A glutamate on the face of a helix lay at the centre of this site, with more acidic side chains crowded around it. It belonged to the target, an HxlR-type helix-turn-helix domain protein from Halobacteriales, and the binder was a nanobody. All structures and outcomes described here were computed, and none was measured.

Target sequence: MHSAVDEVVCPKRSLEILDYLSEHDESNFSTIEDAVPTSSDVVTERLETLQEYGLVEREERSSRNVRYSLTQDGETFLTHLEEVDEFLQNSRGD

Starting nanobody: EVQLVESGGGVVQPGGSLRLSCVASRIVPRPHIIAWYRQTPGNQRDWLATITLLGRSGYADSVKGRFTVSRDNAKNTVYLQMNSLRPEDTALYYCRDRVRNYWGQGTLVTVSS

The two are predicted to dock like this:
């Protein structure tokens, strides 16, 4: 059974895009693509899925100035993932 | 009400250093994603650096190599270490909790001879 979590975290590069956006201010497509090396089609598909779940926002300021950033839900989601990651690291290290 | 309080601003000579602190209320859970900004009069706030809960960080090109963001989660405090300061770094410096969308009041940094 597929879940929303599976659709967000399982696709390759999806978490890397989220991590990049959590570490930086708003970013354009080429900046994200440079930071997360994969094909343009994959980056596009991942960003579309993240927008569908309300985690990423796309703002077209002009025809040549499109920016991506985390929404408030995206910020909260990433914080939950870091808490889960911290939990798993502590379980492994004991 | 949740509050962030910046401190550590002041007057410093070019080439000098300052360390800013951003302290969250002790009643609020650990600060999550904290970002630093600065603002000069008549301009928008410029993003400088971000640090996540687990310490991952990113920097604007204008400050990379000179500024370092860090955190002490036991003290609910995020720091901005500013080295090799220039007159252009003169500004009001703010921290922001990106998860809760709270801002501090700002701390003034003046770099002048």
């Amino acid at each position: 059974m597929h879940s929303a979590v599976d659709e967000v975290v399982c696709p390759k590069r999806s978490l890397e895009i989220l991590d990049y956006l959590s570490e930086h201010d708003e970013s354009n497509f080429s900046t994200i693509e440079d930071a997360v090396p994969t094909s343009s089609d994959v980056v596009t598909e991942r960003l579309e899925t993240l927008q569908e779940y309300g985690l990423v926002e796309r703002e077209e300021r002009s025809s040549r100035n499109v920016r991506y950033s985390l929404t408030q839900d995206g910020e909260t989601f990433l914080t939950h993932l870091e808490e889960v990651d911290e939990f798993l690291q502590n379980s492994r290290g004991d | 009400e949740v509050q962030l309080v910046e401190s550590g601003g002041g007057v410093v000579q070019p080439g000098g250093s300052l360390r800013l602190s951003c302290v969250a209320s002790r009643i609020v859970p650990r600060p999550h994603i904290i970002a630093w900004y600065r603002q000069t009069p008549g301009n928008q706030r410029d993003w400088l650096a971000t640090i996540t809960l687990l310490g991952r960080s990113g920097y604007a090109d204008s400050v990379k190599g000179r500024f370092t963001v860090s955190r002490d989660n036991a003290k609910n405090t995020v720091y901005l270490q500013m080295n090799s300061l220039r007159p252009e770094d003169t500004a009001l410096y703010y921290c922001r909790d990106r998860v809760r969308n709270y801002w501090g009041q700002g701390t003034l940094v003046t770099v002048s001879s």

Numbering runs sequentially along each chain and follows no antibody scheme. The central glutamate was the target's Glu82, and the site took in its helix, from Gln72 onward, and a neighbouring helix and loop, from Asp19 to Asp25. All three of the nanobody's binding loops (CDR1, CDR2 and CDR3) touched this surface. Each step altered the template, meaning the best design up to that point.

## Step 1: p.Arg98Lys

In terms of binding the target, p.Arg98Lys presumably made the nanobody far inferior to the template. In CDR3, Arg98 had formed a salt bridge with the target's Glu75 and hydrogen bonds to the backbone of its Leu21, Ser22 and His24. The variant could not be placed with confidence. Lysine keeps the charge, but probably could not span the same acceptors as arginine's broad guanidinium group.

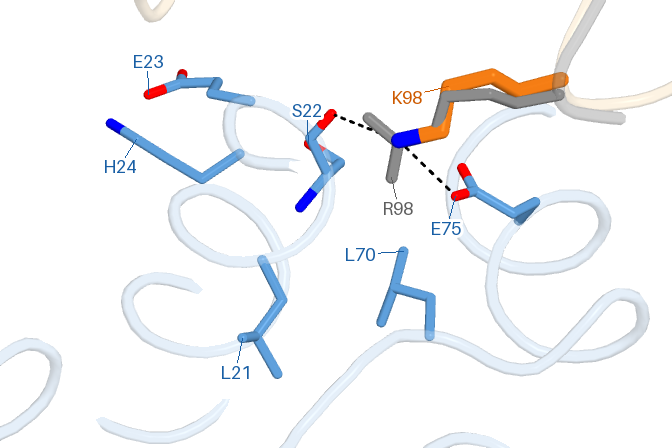
The p.Arg98Lys substitution near target Leu21, Ser22, His24 and Glu75, with the old side chain in gray, the new one in orange and target residues in blue. Here and below, any dashes link polar atoms that lie close in one sampled model; only those that persist from model to model count as bonds in the text.

## Step 2: p.Ile33His and p.Arg56Asn

Predicted binding with p.Ile33His and p.Arg56Asn worsened sharply. Ile33 in CDR1 had only grazed the target, whereas Arg56 in CDR2 had formed salt bridges with target Asp19, Glu23 and Glu82. No reliable complex emerged. Losing a cation among these carboxylates is a plausible cause, but the two substitutions were not tested separately.

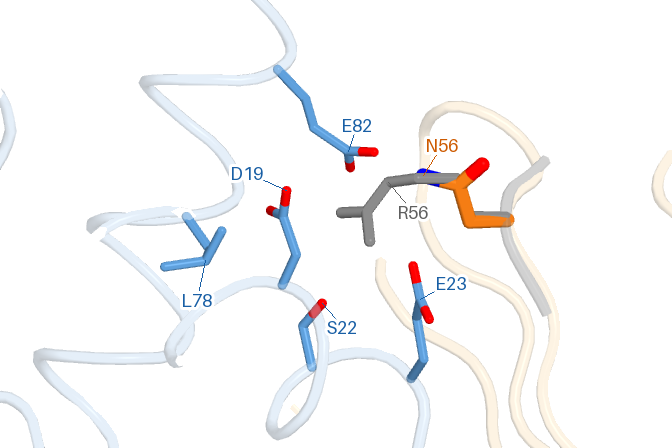
The p.Arg56Asn substitution near target Asp19, Glu23 and Glu82, overlaid on the template's pose.

## Step 3: p.Leu54Phe

The modelled grip of the p.Leu54Phe variant loosened greatly. Leu54 in CDR2 had rested against the target's Glu82, Asp85 and Glu86, and its replacement left the binding mode uncertain. A larger, rigid ring may have fitted less well against the short hydrocarbon stems of these acids.

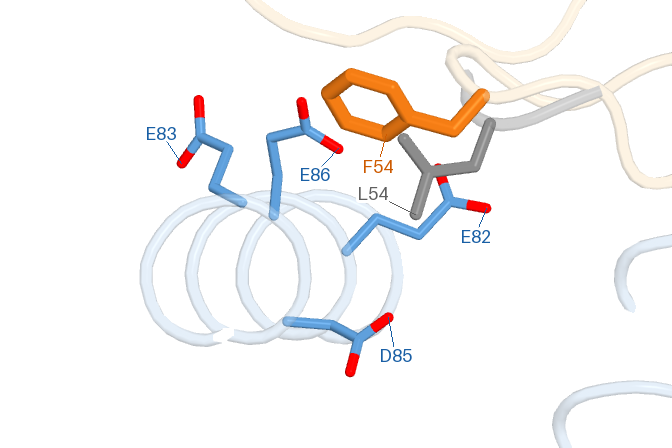
The p.Leu54Phe substitution beside target Glu82, Asp85 and Glu86.

## Step 4: p.Gly58Tyr

The p.Gly58Tyr substitution presumably made a much poorer binder than the template. Gly58 in CDR2 had shared a backbone-to-backbone hydrogen bond with the target's Glu23, and no dependable pose was found with tyrosine. So close an approach may have depended on glycine's small size or backbone freedom.

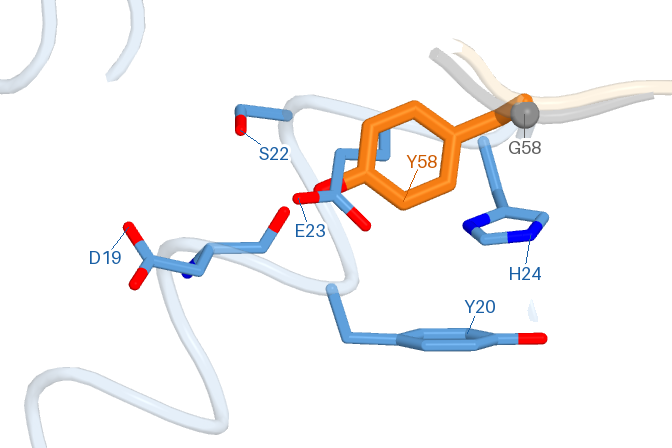
The p.Gly58Tyr substitution near target Glu23 and His24, overlaid on the template's pose.

## Step 5: p.Thr52Arg

Computed binding with p.Thr52Arg improved, and the variant became the template. Thr52 in CDR2 had touched the target's Ser22 and hydrogen-bonded to its Glu82. Arginine formed salt bridges with target Asp19, Glu23 and Glu82 and a hydrogen bond to Ser22, so its length and charge apparently suited the acidic cluster between the helices.

The nanobody's Arg56 gave up its own bonds to Ser22 and Glu82, and Gly58 lost its backbone bond. In CDR1, His32 gained a hydrogen bond to target Glu83.

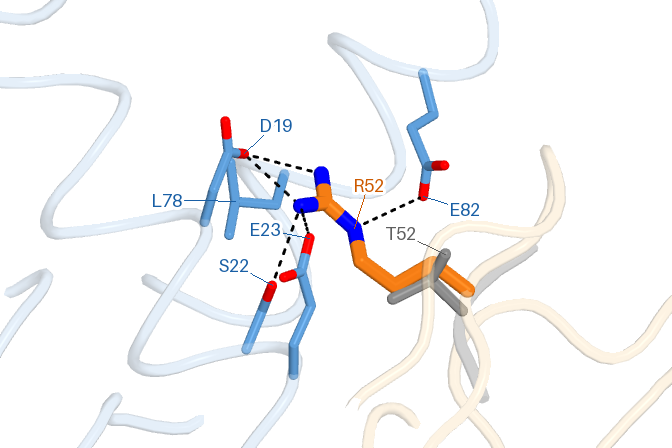
The p.Thr52Arg substitution among target Asp19, Ser22, Glu23 and Glu82.

## Step 6: p.Ile33Arg and p.Arg98Lys

With p.Ile33Arg and p.Arg98Lys together, the predicted grip loosened, and the template stood. Where Ile33 had simply leaned on the target's Thr79, arginine hydrogen-bonded to it and formed salt bridges with target Glu75 and Glu82. Lys98 kept the bridge to Glu75 but lost the bonds to the backbone of Leu21, Ser22 and His24. The nanobody's Leu54 and Val99 also shed contacts. The losses seemingly outweighed the new ion pairs.

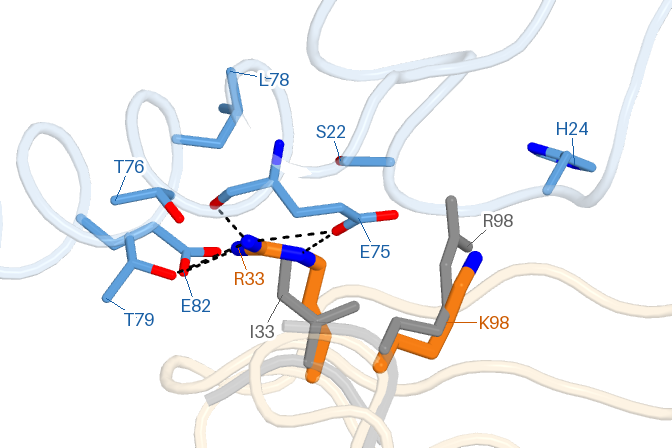
The p.Ile33Arg and p.Arg98Lys substitutions near target Ser22, Glu75, Thr79 and Glu82.

## Step 7: p.Ile33Arg

On its own, p.Ile33Arg presumably left the nanobody far inferior to the template. Isoleucine's contact with target Thr79 gave way to no trustworthy arrangement. The variant fared worse than the preceding pair, which the contacts did not explain, but extra positive charge was evidently not sufficient.

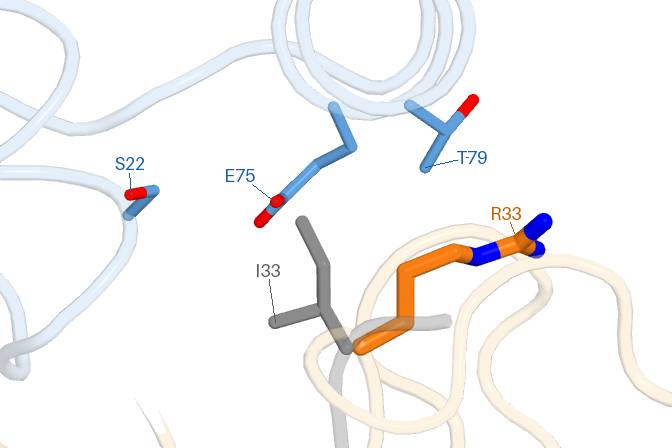
The p.Ile33Arg substitution near target Ser22, Glu75 and Thr79, overlaid on the template's pose.

## Step 8: p.Ile33Arg and p.Val99His

Predicted binding with p.Ile33Arg and p.Val99His improved, and both were carried forward. Arg33 formed salt bridges with the target's Glu75 and Glu82, hydrogen-bonded to Thr79 and the Glu75 backbone, and lay against Ser22 and Leu78. In CDR3, His99 kept valine's backbone bond to target Gln72 and its packing against Glu75 and Thr79, while adding hydrogen bonds to Thr76 and Thr79. The nanobody's Leu54 lost its hold on Asp85 and a backbone bond to Glu82.

Histidine was the only difference from step 7, so it made the difference in the presence of Arg33, perhaps by engaging threonine hydroxyls as valine could not. It was not tested alone.

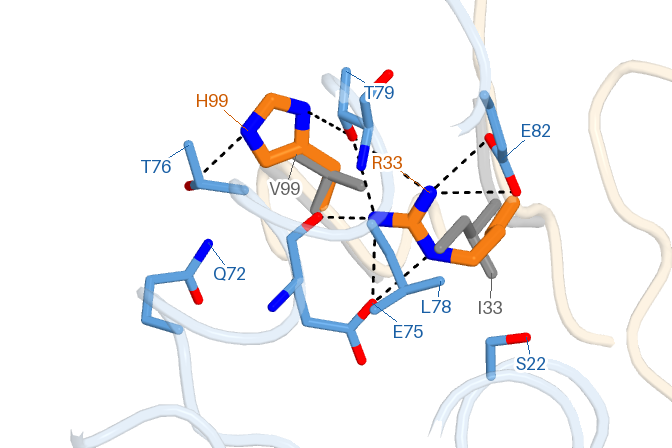
The p.Ile33Arg and p.Val99His substitutions along target Glu75, Thr76, Thr79 and Glu82.

## Step 9: p.His32Phe

The computed grip of the p.His32Phe variant slackened markedly. His32 in CDR1 had lain against the target's Thr79 and Glu83, and with phenylalanine the complex was poorly defined. A ring without polar atoms was probably a poor neighbour for a hydroxyl and a carboxylate.

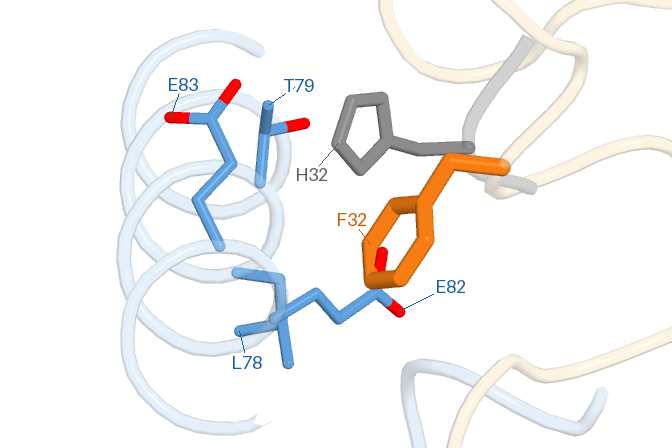
The p.His32Phe substitution near target Thr79 and Glu83, overlaid on the template's pose.

## Step 10: p.Arg98His

As a binder, the p.Arg98His variant was predicted to fall far below the template, and it had no convincing pose. Shorter and mostly uncharged, histidine was unlikely to reproduce arginine's link between the target's Glu75 and its backbone around Ser22.

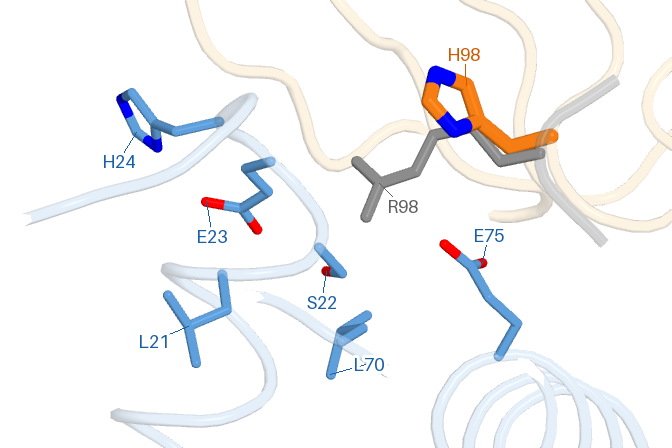
The p.Arg98His substitution near target Leu21, Ser22, His24 and Glu75.

## Step 11: p.Asn101Arg

Modelled binding with p.Asn101Arg improved, giving a new template. Asn101 in CDR3 had scarcely reached the target's Gln72, whereas arginine lay against it and formed a hydrogen bond. Longer reach probably helped, and the charge may have complemented the acidic surface, although it made no salt bridge.

Elsewhere in the nanobody, Leu54 regained contact with target Asp85, Arg33 shifted its packing from Glu75 to Glu82, and Arg56 lost its bridge to Asp19.

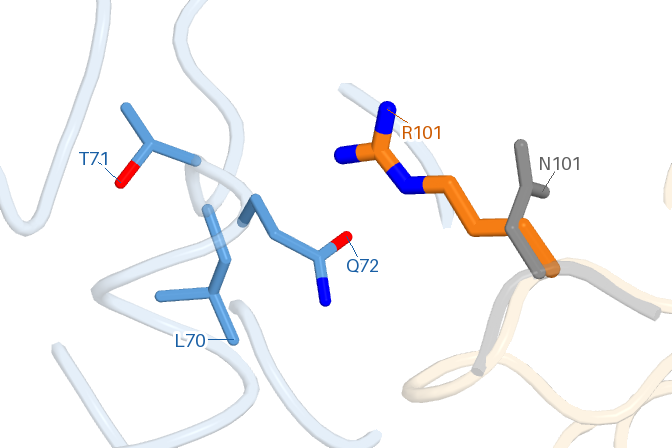
The p.Asn101Arg substitution beside target Thr71 and Gln72.

## Step 12: p.His32Phe

Tried on the new template, p.His32Phe was predicted to loosen the grip greatly. His32 now touched the target's Thr79, Glu82 and Glu83 and hydrogen-bonded to the last, which phenylalanine's ring could not do. The pose was again uncertain, strengthening the case for a polar side chain here.

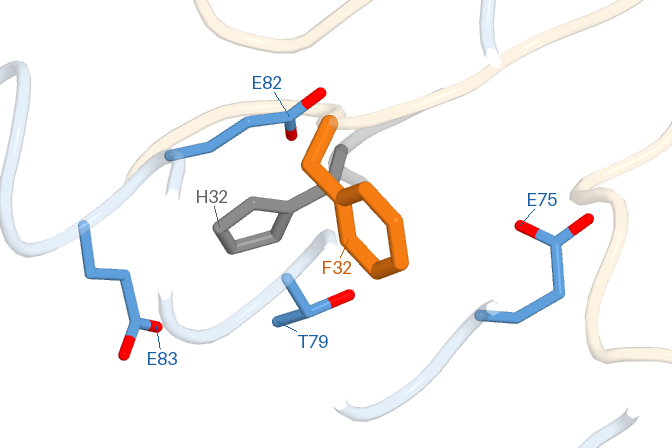
The p.His32Phe substitution near target Thr79, Glu82 and Glu83, overlaid on the template's pose.

## Step 13: p.Thr50Val

The p.Thr50Val substitution presumably produced a far weaker binder than the template. Thr50 in CDR2 had rested against the target's Glu23. Valine has almost the same shape, yet gave no credible complex. The hydroxyl may have mattered, but it had made no hydrogen bond to the target, so the contacts left this result unexplained.

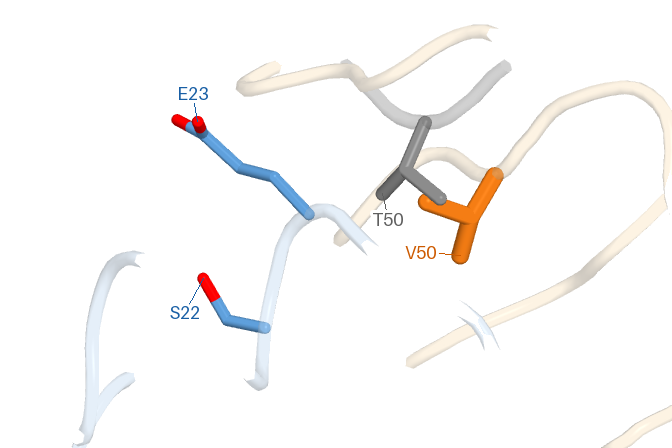
The p.Thr50Val substitution beside target Ser22 and Glu23.

## Step 14: p.His99Asp

Expected binding with p.His99Asp worsened severely, and the nanobody could not be positioned reliably. His99 had hydrogen-bonded to the target's Thr76 and Thr79 and lain against its Glu75. Aspartate is shorter and would bring a negative charge beside that glutamate, probably adding repulsion to the loss of contact.

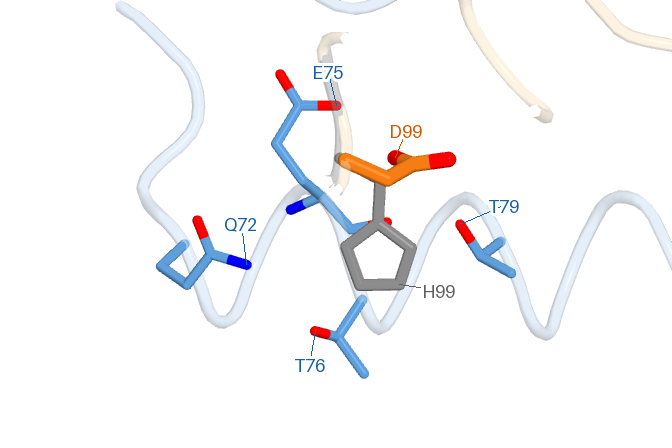
The p.His99Asp substitution near target Glu75, Thr76 and Thr79, overlaid on the template's pose.

## Step 15: p.Thr50Arg and p.Leu53Asn

The predicted grip with p.Thr50Arg and p.Leu53Asn loosened drastically, leaving no well-defined complex. In CDR2, Thr50 had touched the target's Glu23 and Leu53 its Glu82. Arginine may have crowded the nearby Arg52, or asparagine may have given up useful packing; the paired change could not distinguish these possibilities.

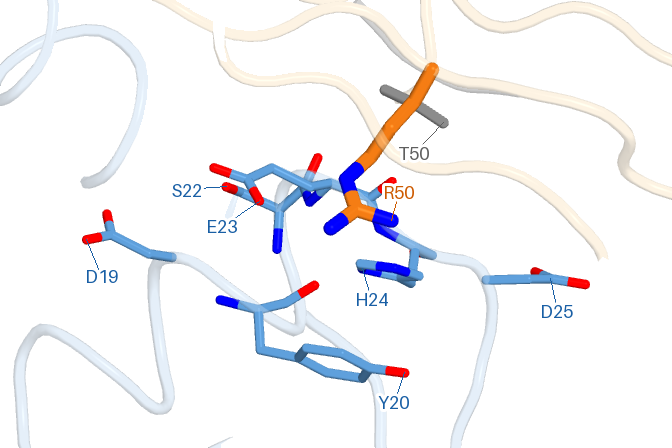
The p.Thr50Arg substitution near target Glu23, His24 and Asp25, overlaid on the template's pose.

## Step 16: p.Arg98Ile

In terms of predicted binding, p.Arg98Ile was far inferior to the template, and its placement was doubtful. A hydrocarbon side chain could supply neither arginine's salt bridge to target Glu75 nor its hydrogen bonds to the target backbone, which likely accounted for the decline.

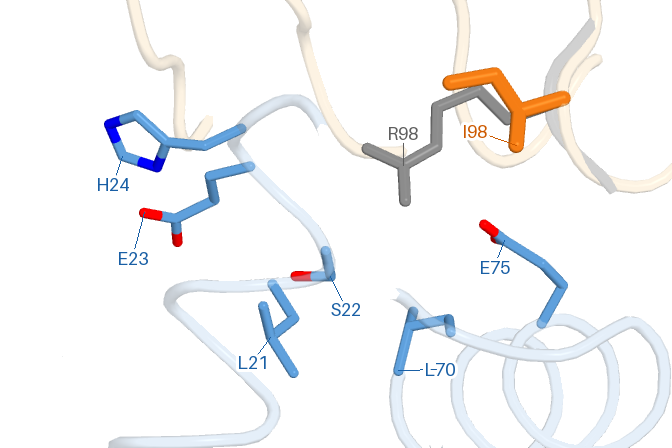
The p.Arg98Ile substitution near target Leu21, Ser22, His24 and Glu75, overlaid on the template's pose.

## Step 17: p.Gly58Val

Computed binding with p.Gly58Val worsened greatly, and no secure pose was obtained. By now Gly58 only brushed the target's Glu23 and His24, so there was little direct contact to lose. As with tyrosine, the cost may have lain in added bulk or a more constrained backbone.

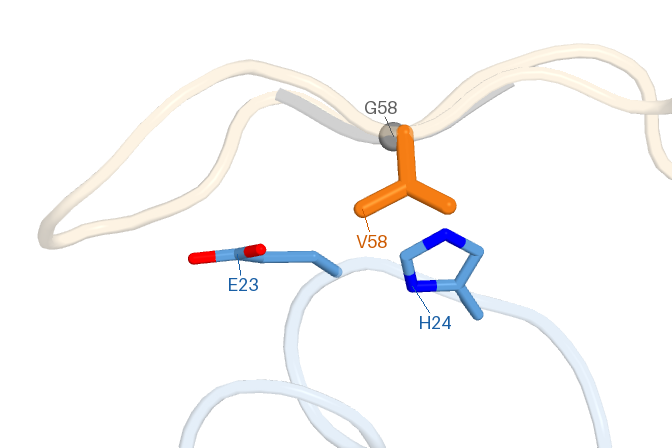
The p.Gly58Val substitution near target Glu23 and His24, overlaid on the template's pose.

## Step 18: p.Arg98Tyr

The modelled grip of the p.Arg98Tyr variant was much looser, and its binding mode unresolved. Tyrosine offers length and a hydroxyl but no positive charge for the target's Glu75. Like the other replacements, it probably could not match arginine's array of donors toward the target backbone around Ser22.

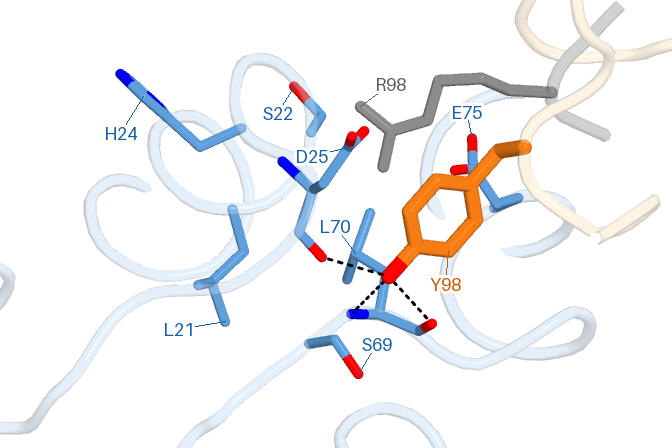
The p.Arg98Tyr substitution near target Leu21, Ser22, His24 and Glu75.

## Step 19: p.Gly58Asn

The p.Gly58Asn substitution presumably made the nanobody far inferior to the template. A pose was retained, with asparagine only skimming target Glu23. The nanobody's Leu53 gained contact with target Glu86, and its Arg96 a salt bridge with Asp25. However, its His32, Arg33 and framework Trp47 lost packing against Glu82, Ser22 and His24, respectively. These scattered changes suggested that even a modest side chain here shifted the fit.

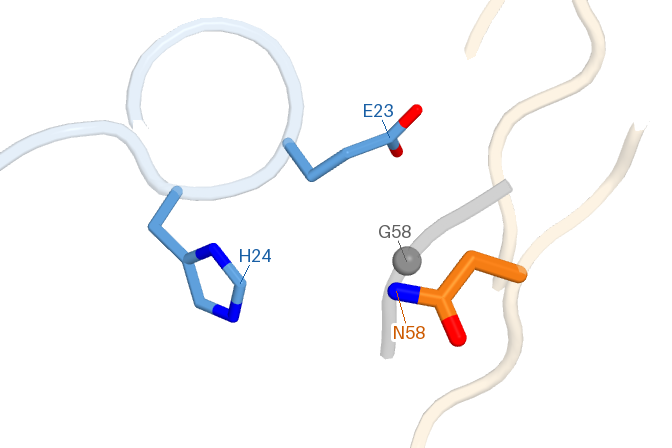
The p.Gly58Asn substitution beside target Glu23 and His24.

## The resulting design and its site

The best design was the template from step 11, carrying p.Ile33Arg, p.Thr52Arg, p.Val99His and p.Asn101Arg. It was predicted to bind far better than the starting nanobody, with a confidently modelled interface.

Final nanobody: EVQLVESGGGVVQPGGSLRLSCVASRIVPRPHRIAWYRQTPGNQRDWLATIRLLGRSGYADSVKGRFTVSRDNAKNTVYLQMNSLRPEDTALYYCRDRHRRYWGQGTLVTVSS

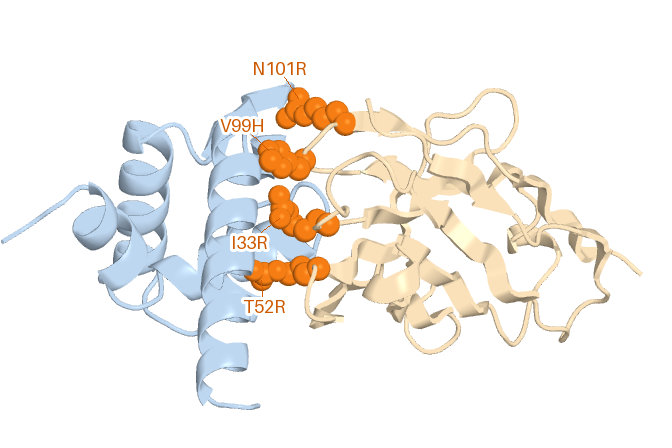
The whole final complex, with the target in pale blue, the nanobody in pale orange and the side chains that differ from the start as orange spheres.

The predictions favored arginines placed where they could both pair with the target's acids and donate hydrogen bonds. The nanobody's Arg98 tied target Glu75 to the backbone of Leu21, Ser22 and His24, and its Arg52 engaged Asp19, Glu23 and Glu82. Arg33 bridged Glu75 and Glu82, but belonged to an improved design only alongside His99.

Around this core, the predictions favored polar partners on the binder: His99 for the target's Thr76 and Thr79, His32 for Glu83, and the long Arg101 for Gln72. They also favored keeping Leu54 against Asp85 and Glu86, Thr50 against Glu23, and glycine at position 58.

The binder changes they disfavored were replacing Arg98, even with lysine, putting an acid at position 99, putting phenylalanine at 32 or 54, and adding a side chain at 58. On this acidic surface, positive charge appeared to help only when its position and neighbours suited it.